Scientist: How does a nanobody grip a helical surface where greasy leucines lie among charged and polar side chains? The target is the flagellar protein FliT, from Gammaproteobacteria.

Target sequence: MQLAKKAELCQKLREKIDLLLESESYDIELVVALNDQLGQLLVQAVDPSEDVEQHALFLQQNLDWLKVSMAKLSKEKDAVAVSMLQVQKGRRAKHSYTQHN

Starting nanobody: QVQLVESGGGLVQAGDSLRLSCAASGRGSFSFADGWFRQALGKEREFVAVIKRAFGTTYYTDSVKGRFTISRDNAKNTVYLQMNSLKPEDTAVYYCARLVNFLSDDATSAEDYQYWGQGTQVTVSS

In silico complex, binder last:
Amino acid sequence: MQLAKKAELCQKLREKIDLLLESESYDIELVVALNDQLGQLLVQAVDPSEDVEQHALFLQQNLDWLKVSMAKLSKEKDAVAVSMLQVQKGRRAKHSYTQHN
Amino acid sequence: QVQLVESGGGLVQAGDSLRLSCAASGRGSFSFADGWFRQALGKEREFVAVIKRAFGTTYYTDSVKGRFTISRDNAKNTVYLQMNSLKPEDTAVYYCARLVNFLSDDATSAEDYQYWGQGTQVTVSS
Repeated sequence: MQLAKKAELCQKLREKIDLLLESESYDIELVVALNDQLGQLLVQAVDPSEDVEQHALFLQQNLDWLKVSMAKLSKEKDAVAVSMLQVQKGRRAKHSYTQHN
Repeated sequence: QVQLVESGGGLVQAGDSLRLSCAASGRGSFSFADGWFRQALGKEREFVAVIKRAFGTTYYTDSVKGRFTISRDNAKNTVYLQMNSLKPEDTAVYYCARLVNFLSDDATSAEDYQYWGQGTQVTVSS
């Protein structure tokens, strides 16, 4: 999948999760499922034709969003926070952009 | 894998009502949307109705709007299509379908759905 398309899908996923989390009583299973889809996109291998630096910026944007989102969650939303943490950990474990750290 | 089984089809007269059921079984991915499609003899399969998991949002094709109602019972893992004021033009094989990939906002296209039932015949006589 091209980076531009992947970034578009990730943005739509983040926006939908943000909207759901604004409700006092949101569908937890739906949010976890959306976050799982986000995680699957983030761990996909880089297309050899893609700019490595642009891919790293794409990943950083999504990881920063996860960090901010987890910081906002209350104890009643612990299942969502655990889901977001697993996505963040999975991408860091599989990512090969160590030269940017 | 998910198996989808439709039931509730049959032969009825114009003006009658029918309720179709689509029971899902087996281990499967989360359902982002469940839909009904139909195919009349000699025609292409067409969208009828969809219910999305997010907010319970529903959409209908124009020809059934106001007559058909889609609903979902999450506890029973079953989707329903209540069909009122049936017309001969509603005669078709009705298929239920399940969307398990979040790749598009458009849940009205058959290509977006990964799982399909075998279909149930609805025949409406004049």

Colleague: It has to bury the leucines without stranding the charges. All the structures and binding outcomes here come from computation, and none is measured. Numbering runs sequentially along each chain, with no antibody scheme, and each design is compared with the incumbent, the best so far.

Scientist: Take the binder mutations F32L and F55D. In CDR1, F32 lies against the target's L30, A33, L34 and Q37; in CDR2, F55 covers target L19 and L20.

Colleague: Predicted binding is much weaker, and no reliable pose emerges. Shrinking one ring and putting a charge beside leucines could both hurt, but their effects can't be separated.

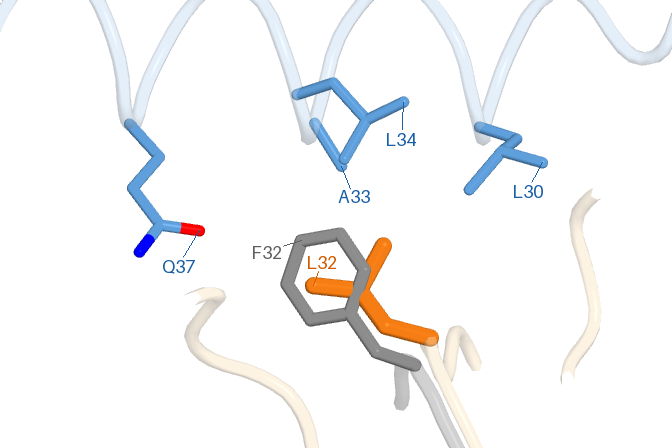
Binder mutation F32L near target L30, A33, L34 and Q37, with the old side chain gray, the new one orange and target residues blue. Only one of the repeated predictions is pictured each time, with dashes for its possible hydrogen bonds; the description keeps to bonds found in a majority of the models.

Scientist: What about F30M? That CDR1 ring rests on target E29, L30 and A33.

Colleague: Predicted affinity falls, and the binder's placement becomes uncertain. Methionine is hydrophobic too, so the ring's flat, rigid shape probably matters.

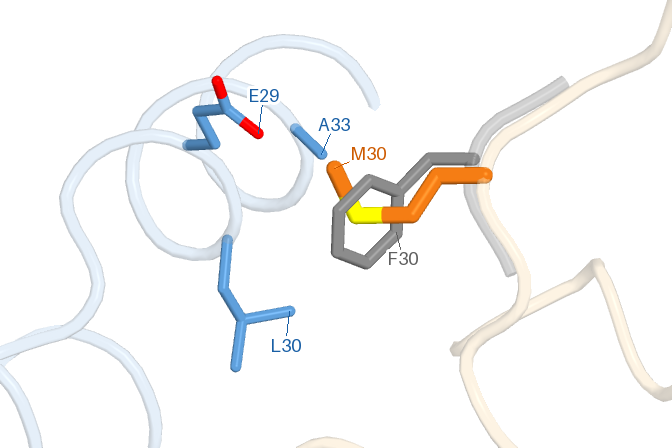
F30M with target E29, L30 and A33.

Scientist: And F55M with F102M? F55 covers target L19 and L20. F102, in CDR3, contacts target K12, L13, L34 and Q37, and its backbone hydrogen-bonds to Q37.

Colleague: The modelled interaction gets weaker, with no dependable pose. Flexible chains may cover the leucines less well than rings, though either mutation could be responsible.

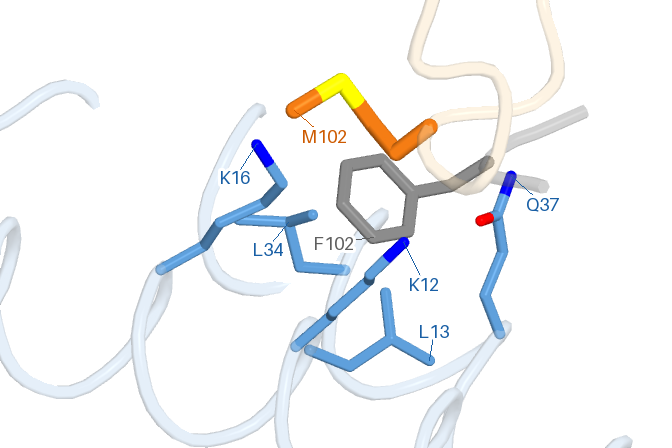
F102M with target K12, L13, K16, L34 and Q37.

Scientist: Suppose we combine F30S and F32R, replacing the rings over target E29, L30, A33, L34 and Q37.

Colleague: Predicted affinity falls sharply, and the complex has no convincing arrangement. A small polar group and a charged one are presumably poor cover for this largely nonpolar helix face.

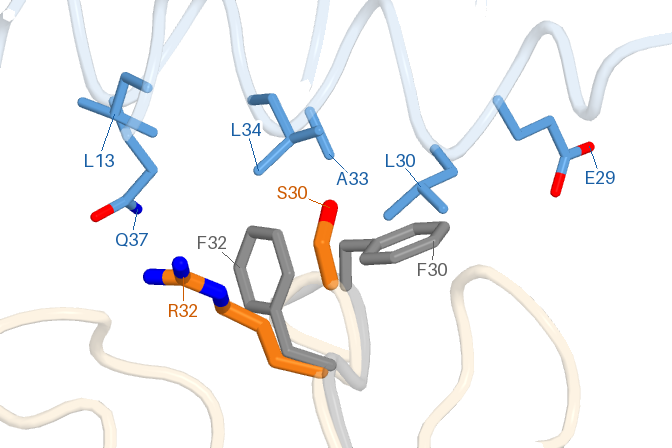
F32R and F30S laid onto the earlier design's pose, with target L13, E29, L30, A33, L34 and Q37.

Scientist: How do R53K and F55Y fare? R53, in CDR2, forms salt bridges with target D27 and E29 and leans on L30, while F55 meets L19 and L20.

Colleague: They make predicted binding far weaker and leave the pose unresolved. Lysine keeps the charge but lacks arginine's broad, forked tip, and tyrosine brings a hydroxyl toward leucines. Either might be the cause.

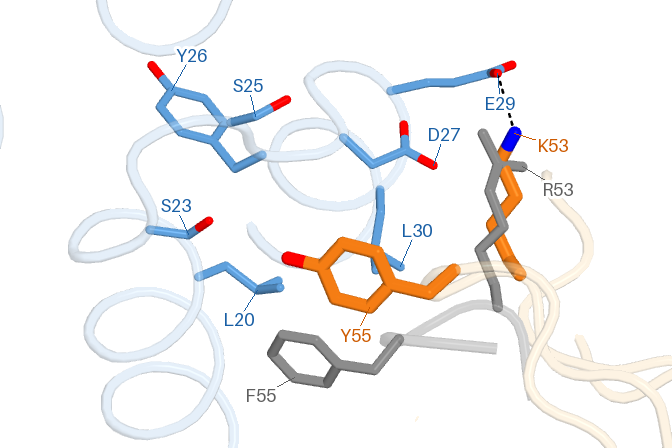
R53K and F55Y with target L20, S23, S25, Y26, D27, E29 and L30.

Scientist: What does F32V do alone, where the ring touches target L30, A33, L34 and Q37?

Colleague: The modelled interaction gets much weaker, without a trustworthy pose. Valine is probably too short to fill the ring's space.

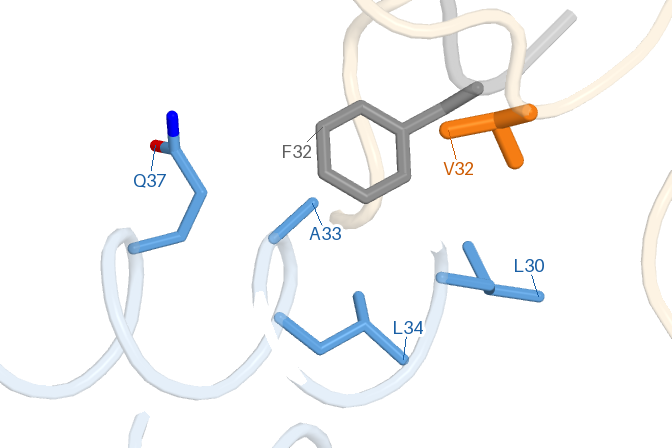
F32V with target L30, A33, L34 and Q37.

Scientist: Consider F32L with V100I and L103F in CDR3. F32 has those same contacts, V100 only grazes target Q37, and L103 has no lasting contact.

Colleague: Predicted binding is weaker, and the docking is uncertain. Losing the ring at 32 is a plausible cause, though it isn't isolated here.

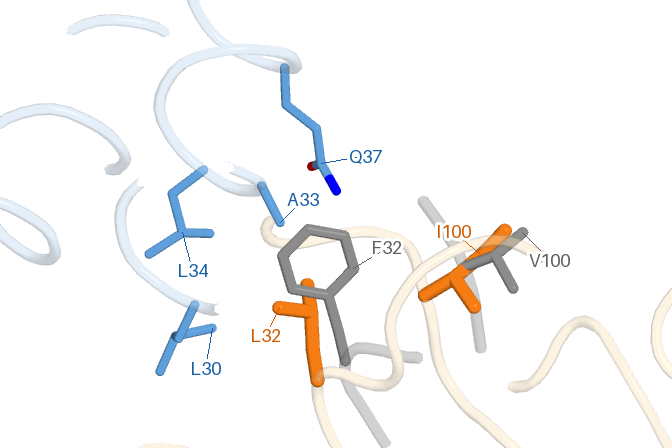
F32L and V100I with target L30, A33, L34 and Q37.

Scientist: What about F32W, R53Y and F102Y? The old phenylalanines share target L34 and Q37, and R53 pairs with target D27 and E29.

Colleague: There is a large fall in predicted affinity, and no pose is credible. Tyrosine cannot replace arginine's salt bridges, and the bulkier rings might crowd each other, but no single mutation can be blamed.

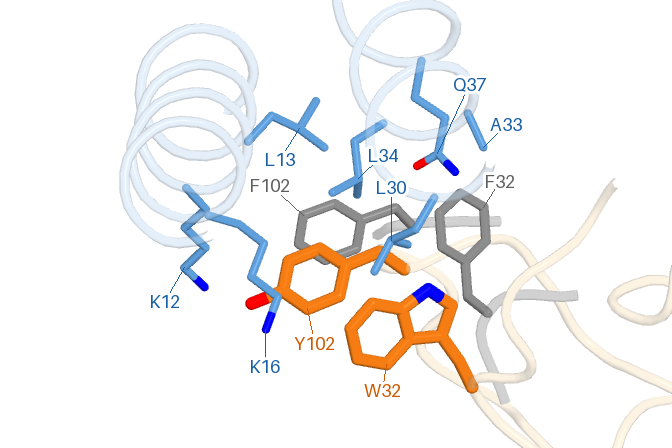
F102Y and F32W with target K12, L13, K16, L30, A33, L34 and Q37.

Scientist: And F32Y, L103F and D105E? F32 sits on target L30, A33, L34 and Q37; neither CDR3 residue has a steady partner.

Colleague: Predicted binding is about the same. Y32 keeps only L30 and L34, F103 reaches target L9 and L13, and E105 forms a salt bridge with target K12. Meanwhile the binder's F102 loses its packing and hydrogen bond with Q37. Gains and losses may cancel, and the starting design remains the incumbent.

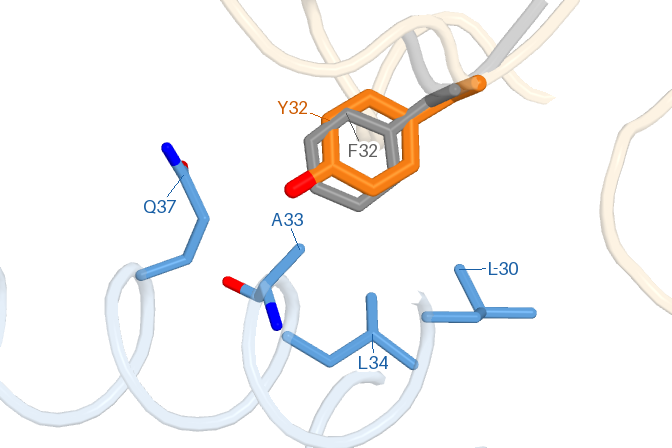
F32Y with target L30, A33, L34 and Q37.

Scientist: Take F30R with R53S. Both old residues touch target E29 and L30; F30 also meets A33, and R53 pairs with D27.

Colleague: The modelled interaction gets far weaker, with no settled pose. An arginine at 30 apparently cannot make up for removing both the ring and the original salt bridges.

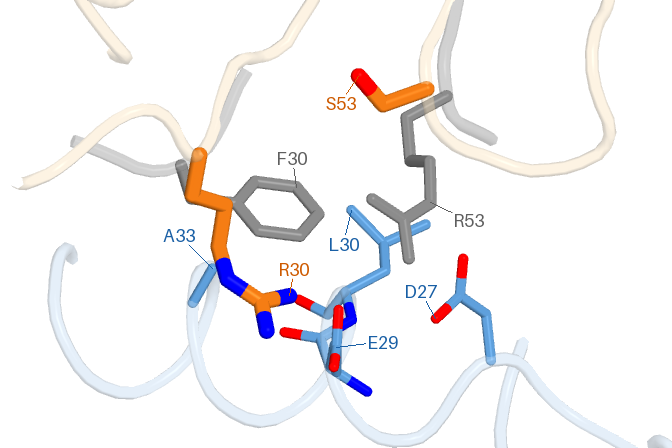
F30R and R53S laid onto the earlier design's pose, with target D27, E29, L30 and A33.

Scientist: What happens with L103H, where the leucine has no consistent target contact?

Colleague: Predicted affinity is essentially unchanged, so the incumbent stays. H103 finds no steady partner either, although the binder's S104 gains a hydrogen bond to target K12. Position 103 seems to bear little load.

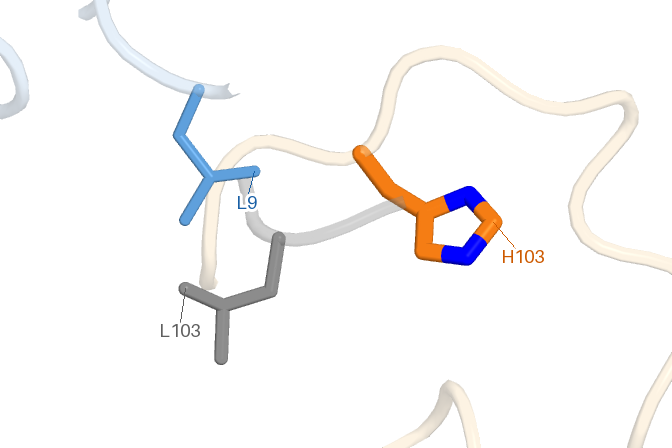
L103H with target L9.

Scientist: And F102W? The phenylalanine contacts target K12, L13, L34 and Q37, with a backbone hydrogen bond to Q37.

Colleague: Predicted binding is stronger, and this design becomes the incumbent. W102 keeps the packing partners and adds target L9 and K16, though the hydrogen bond is not evident here. The binder's D105 also gains a salt bridge with K16. The larger indole probably covers more of the leucines and the lysines' hydrocarbon stems.

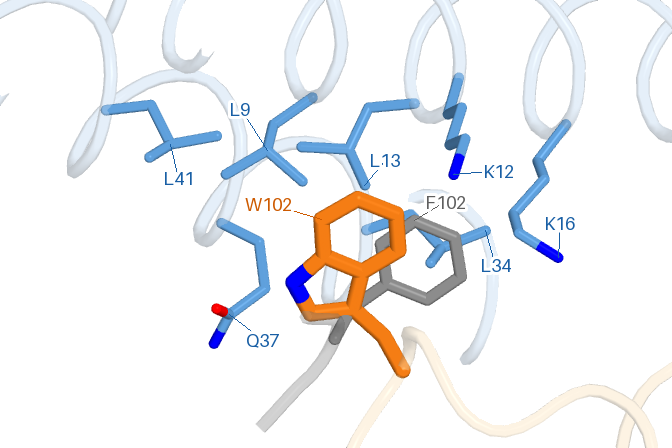
F102W with target L9, K12, L13, K16, L34, Q37 and L41.

Scientist: On that background, what about N101Y and A107G? Neither CDR3 residue touches the target steadily.

Colleague: Predicted affinity rises, so both mutations are carried forward. Y101 settles against target L9 and Q37, G107 makes no steady contact, and the binder's D105 now packs against K16. The new ring plausibly extends the buried surface, but glycine could also help by changing the loop's flexibility.

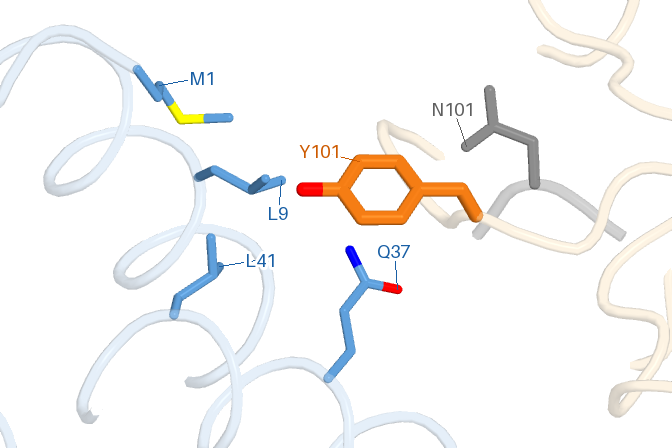
N101Y with target M1, L9, Q37 and L41.

Scientist: How about W102I? In the incumbent, W102 spans target L9, K12, L13, K16 and L34, and its backbone hydrogen-bonds to Q37.

Colleague: Predicted binding is much weaker, and the pose is no longer reliable. A compact, branched side chain probably cannot span the surface that the indole covers.

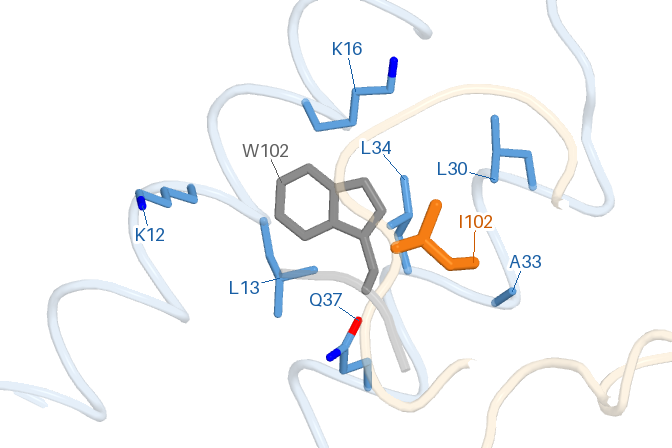
W102I with target K12, L13, K16, L30, A33, L34 and Q37.

Scientist: And F32Q? That ring now rests on target L30, A33 and L34.

Colleague: Predicted affinity falls steeply, with no clear placement of the binder. A flexible amide likely suits those nonpolar neighbors poorly. Among the replacements at 32, only tyrosine appears in a design that holds level, which suggests a preference for a ring of about phenylalanine's size.

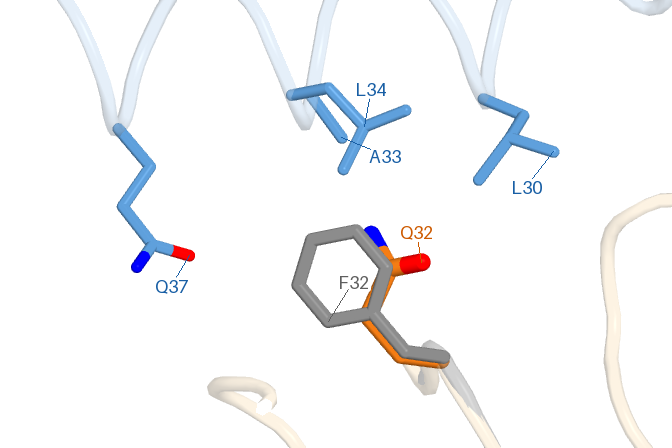
F32Q laid onto the earlier design's pose, with target L30, A33, L34 and Q37.

Scientist: What do L99Q, V100T and S104D do? None of these CDR3 residues has a steady contact in the incumbent.

Colleague: The modelled interaction gets stronger, and all three are kept. D104 packs against target K12, while Q99 and T100 have no steady partners. The binder's L103 loses target L9, and D105 loses both its packing and its salt bridge with K16. An acid near a lysine may help, but the contacts don't really explain the gain, and no mutation can be credited alone.

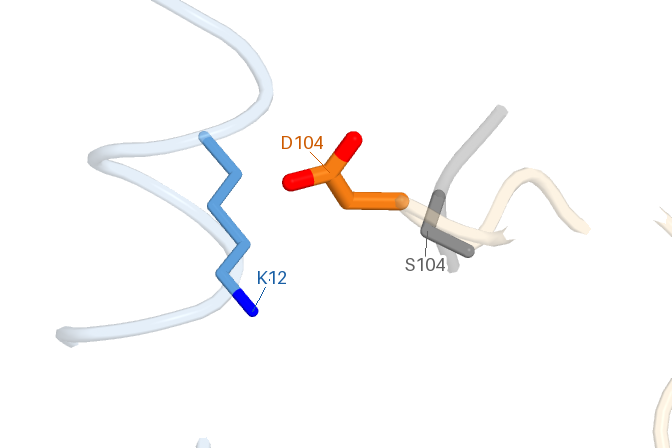
S104D with target K12.

Scientist: Which design is best overall?

Colleague: That one, carrying L99Q, V100T, N101Y, F102W, S104D and A107G. Its predicted binding is far stronger than the starting design's, and its interface is modelled with confidence.

Final nanobody: QVQLVESGGGLVQAGDSLRLSCAASGRGSFSFADGWFRQALGKEREFVAVIKRAFGTTYYTDSVKGRFTISRDNAKNTVYLQMNSLKPEDTAVYYCARQTYWLDDDGTSAEDYQYWGQGTQVTVSS

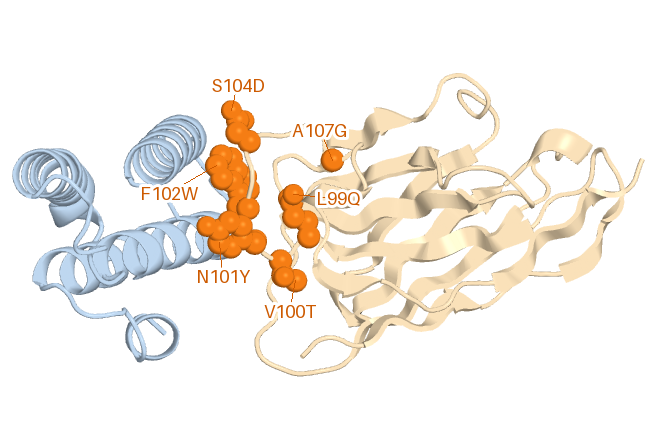
The whole final complex, with the target pale blue, the binder pale orange and side chains that differ from the start as orange spheres.

Scientist: So what does this target want from a binder?

Colleague: The predictions favor aromatic cover for its leucines, with charged partners alongside. Binder F30 and F32 cover the helix around target L30, A33 and L34. Tryptophan at 102 spans target L9, K12, L13, K16 and L34, with a backbone hydrogen bond to Q37, and tyrosine at 101 extends the cover over L9 and Q37.

They also favor keeping R53 against target D27 and E29, and F55 on target L20, although those positions change only alongside others. An aspartate at 104 fits beside target K12, while 103 seems tolerant. The things to avoid are aliphatic or polar non-aromatic replacements for the rings at 30, 32 and 102, and loss of the arginine at 53. Hydrophobicity alone appears insufficient here: the side chain also needs the shape and reach to cover its patch.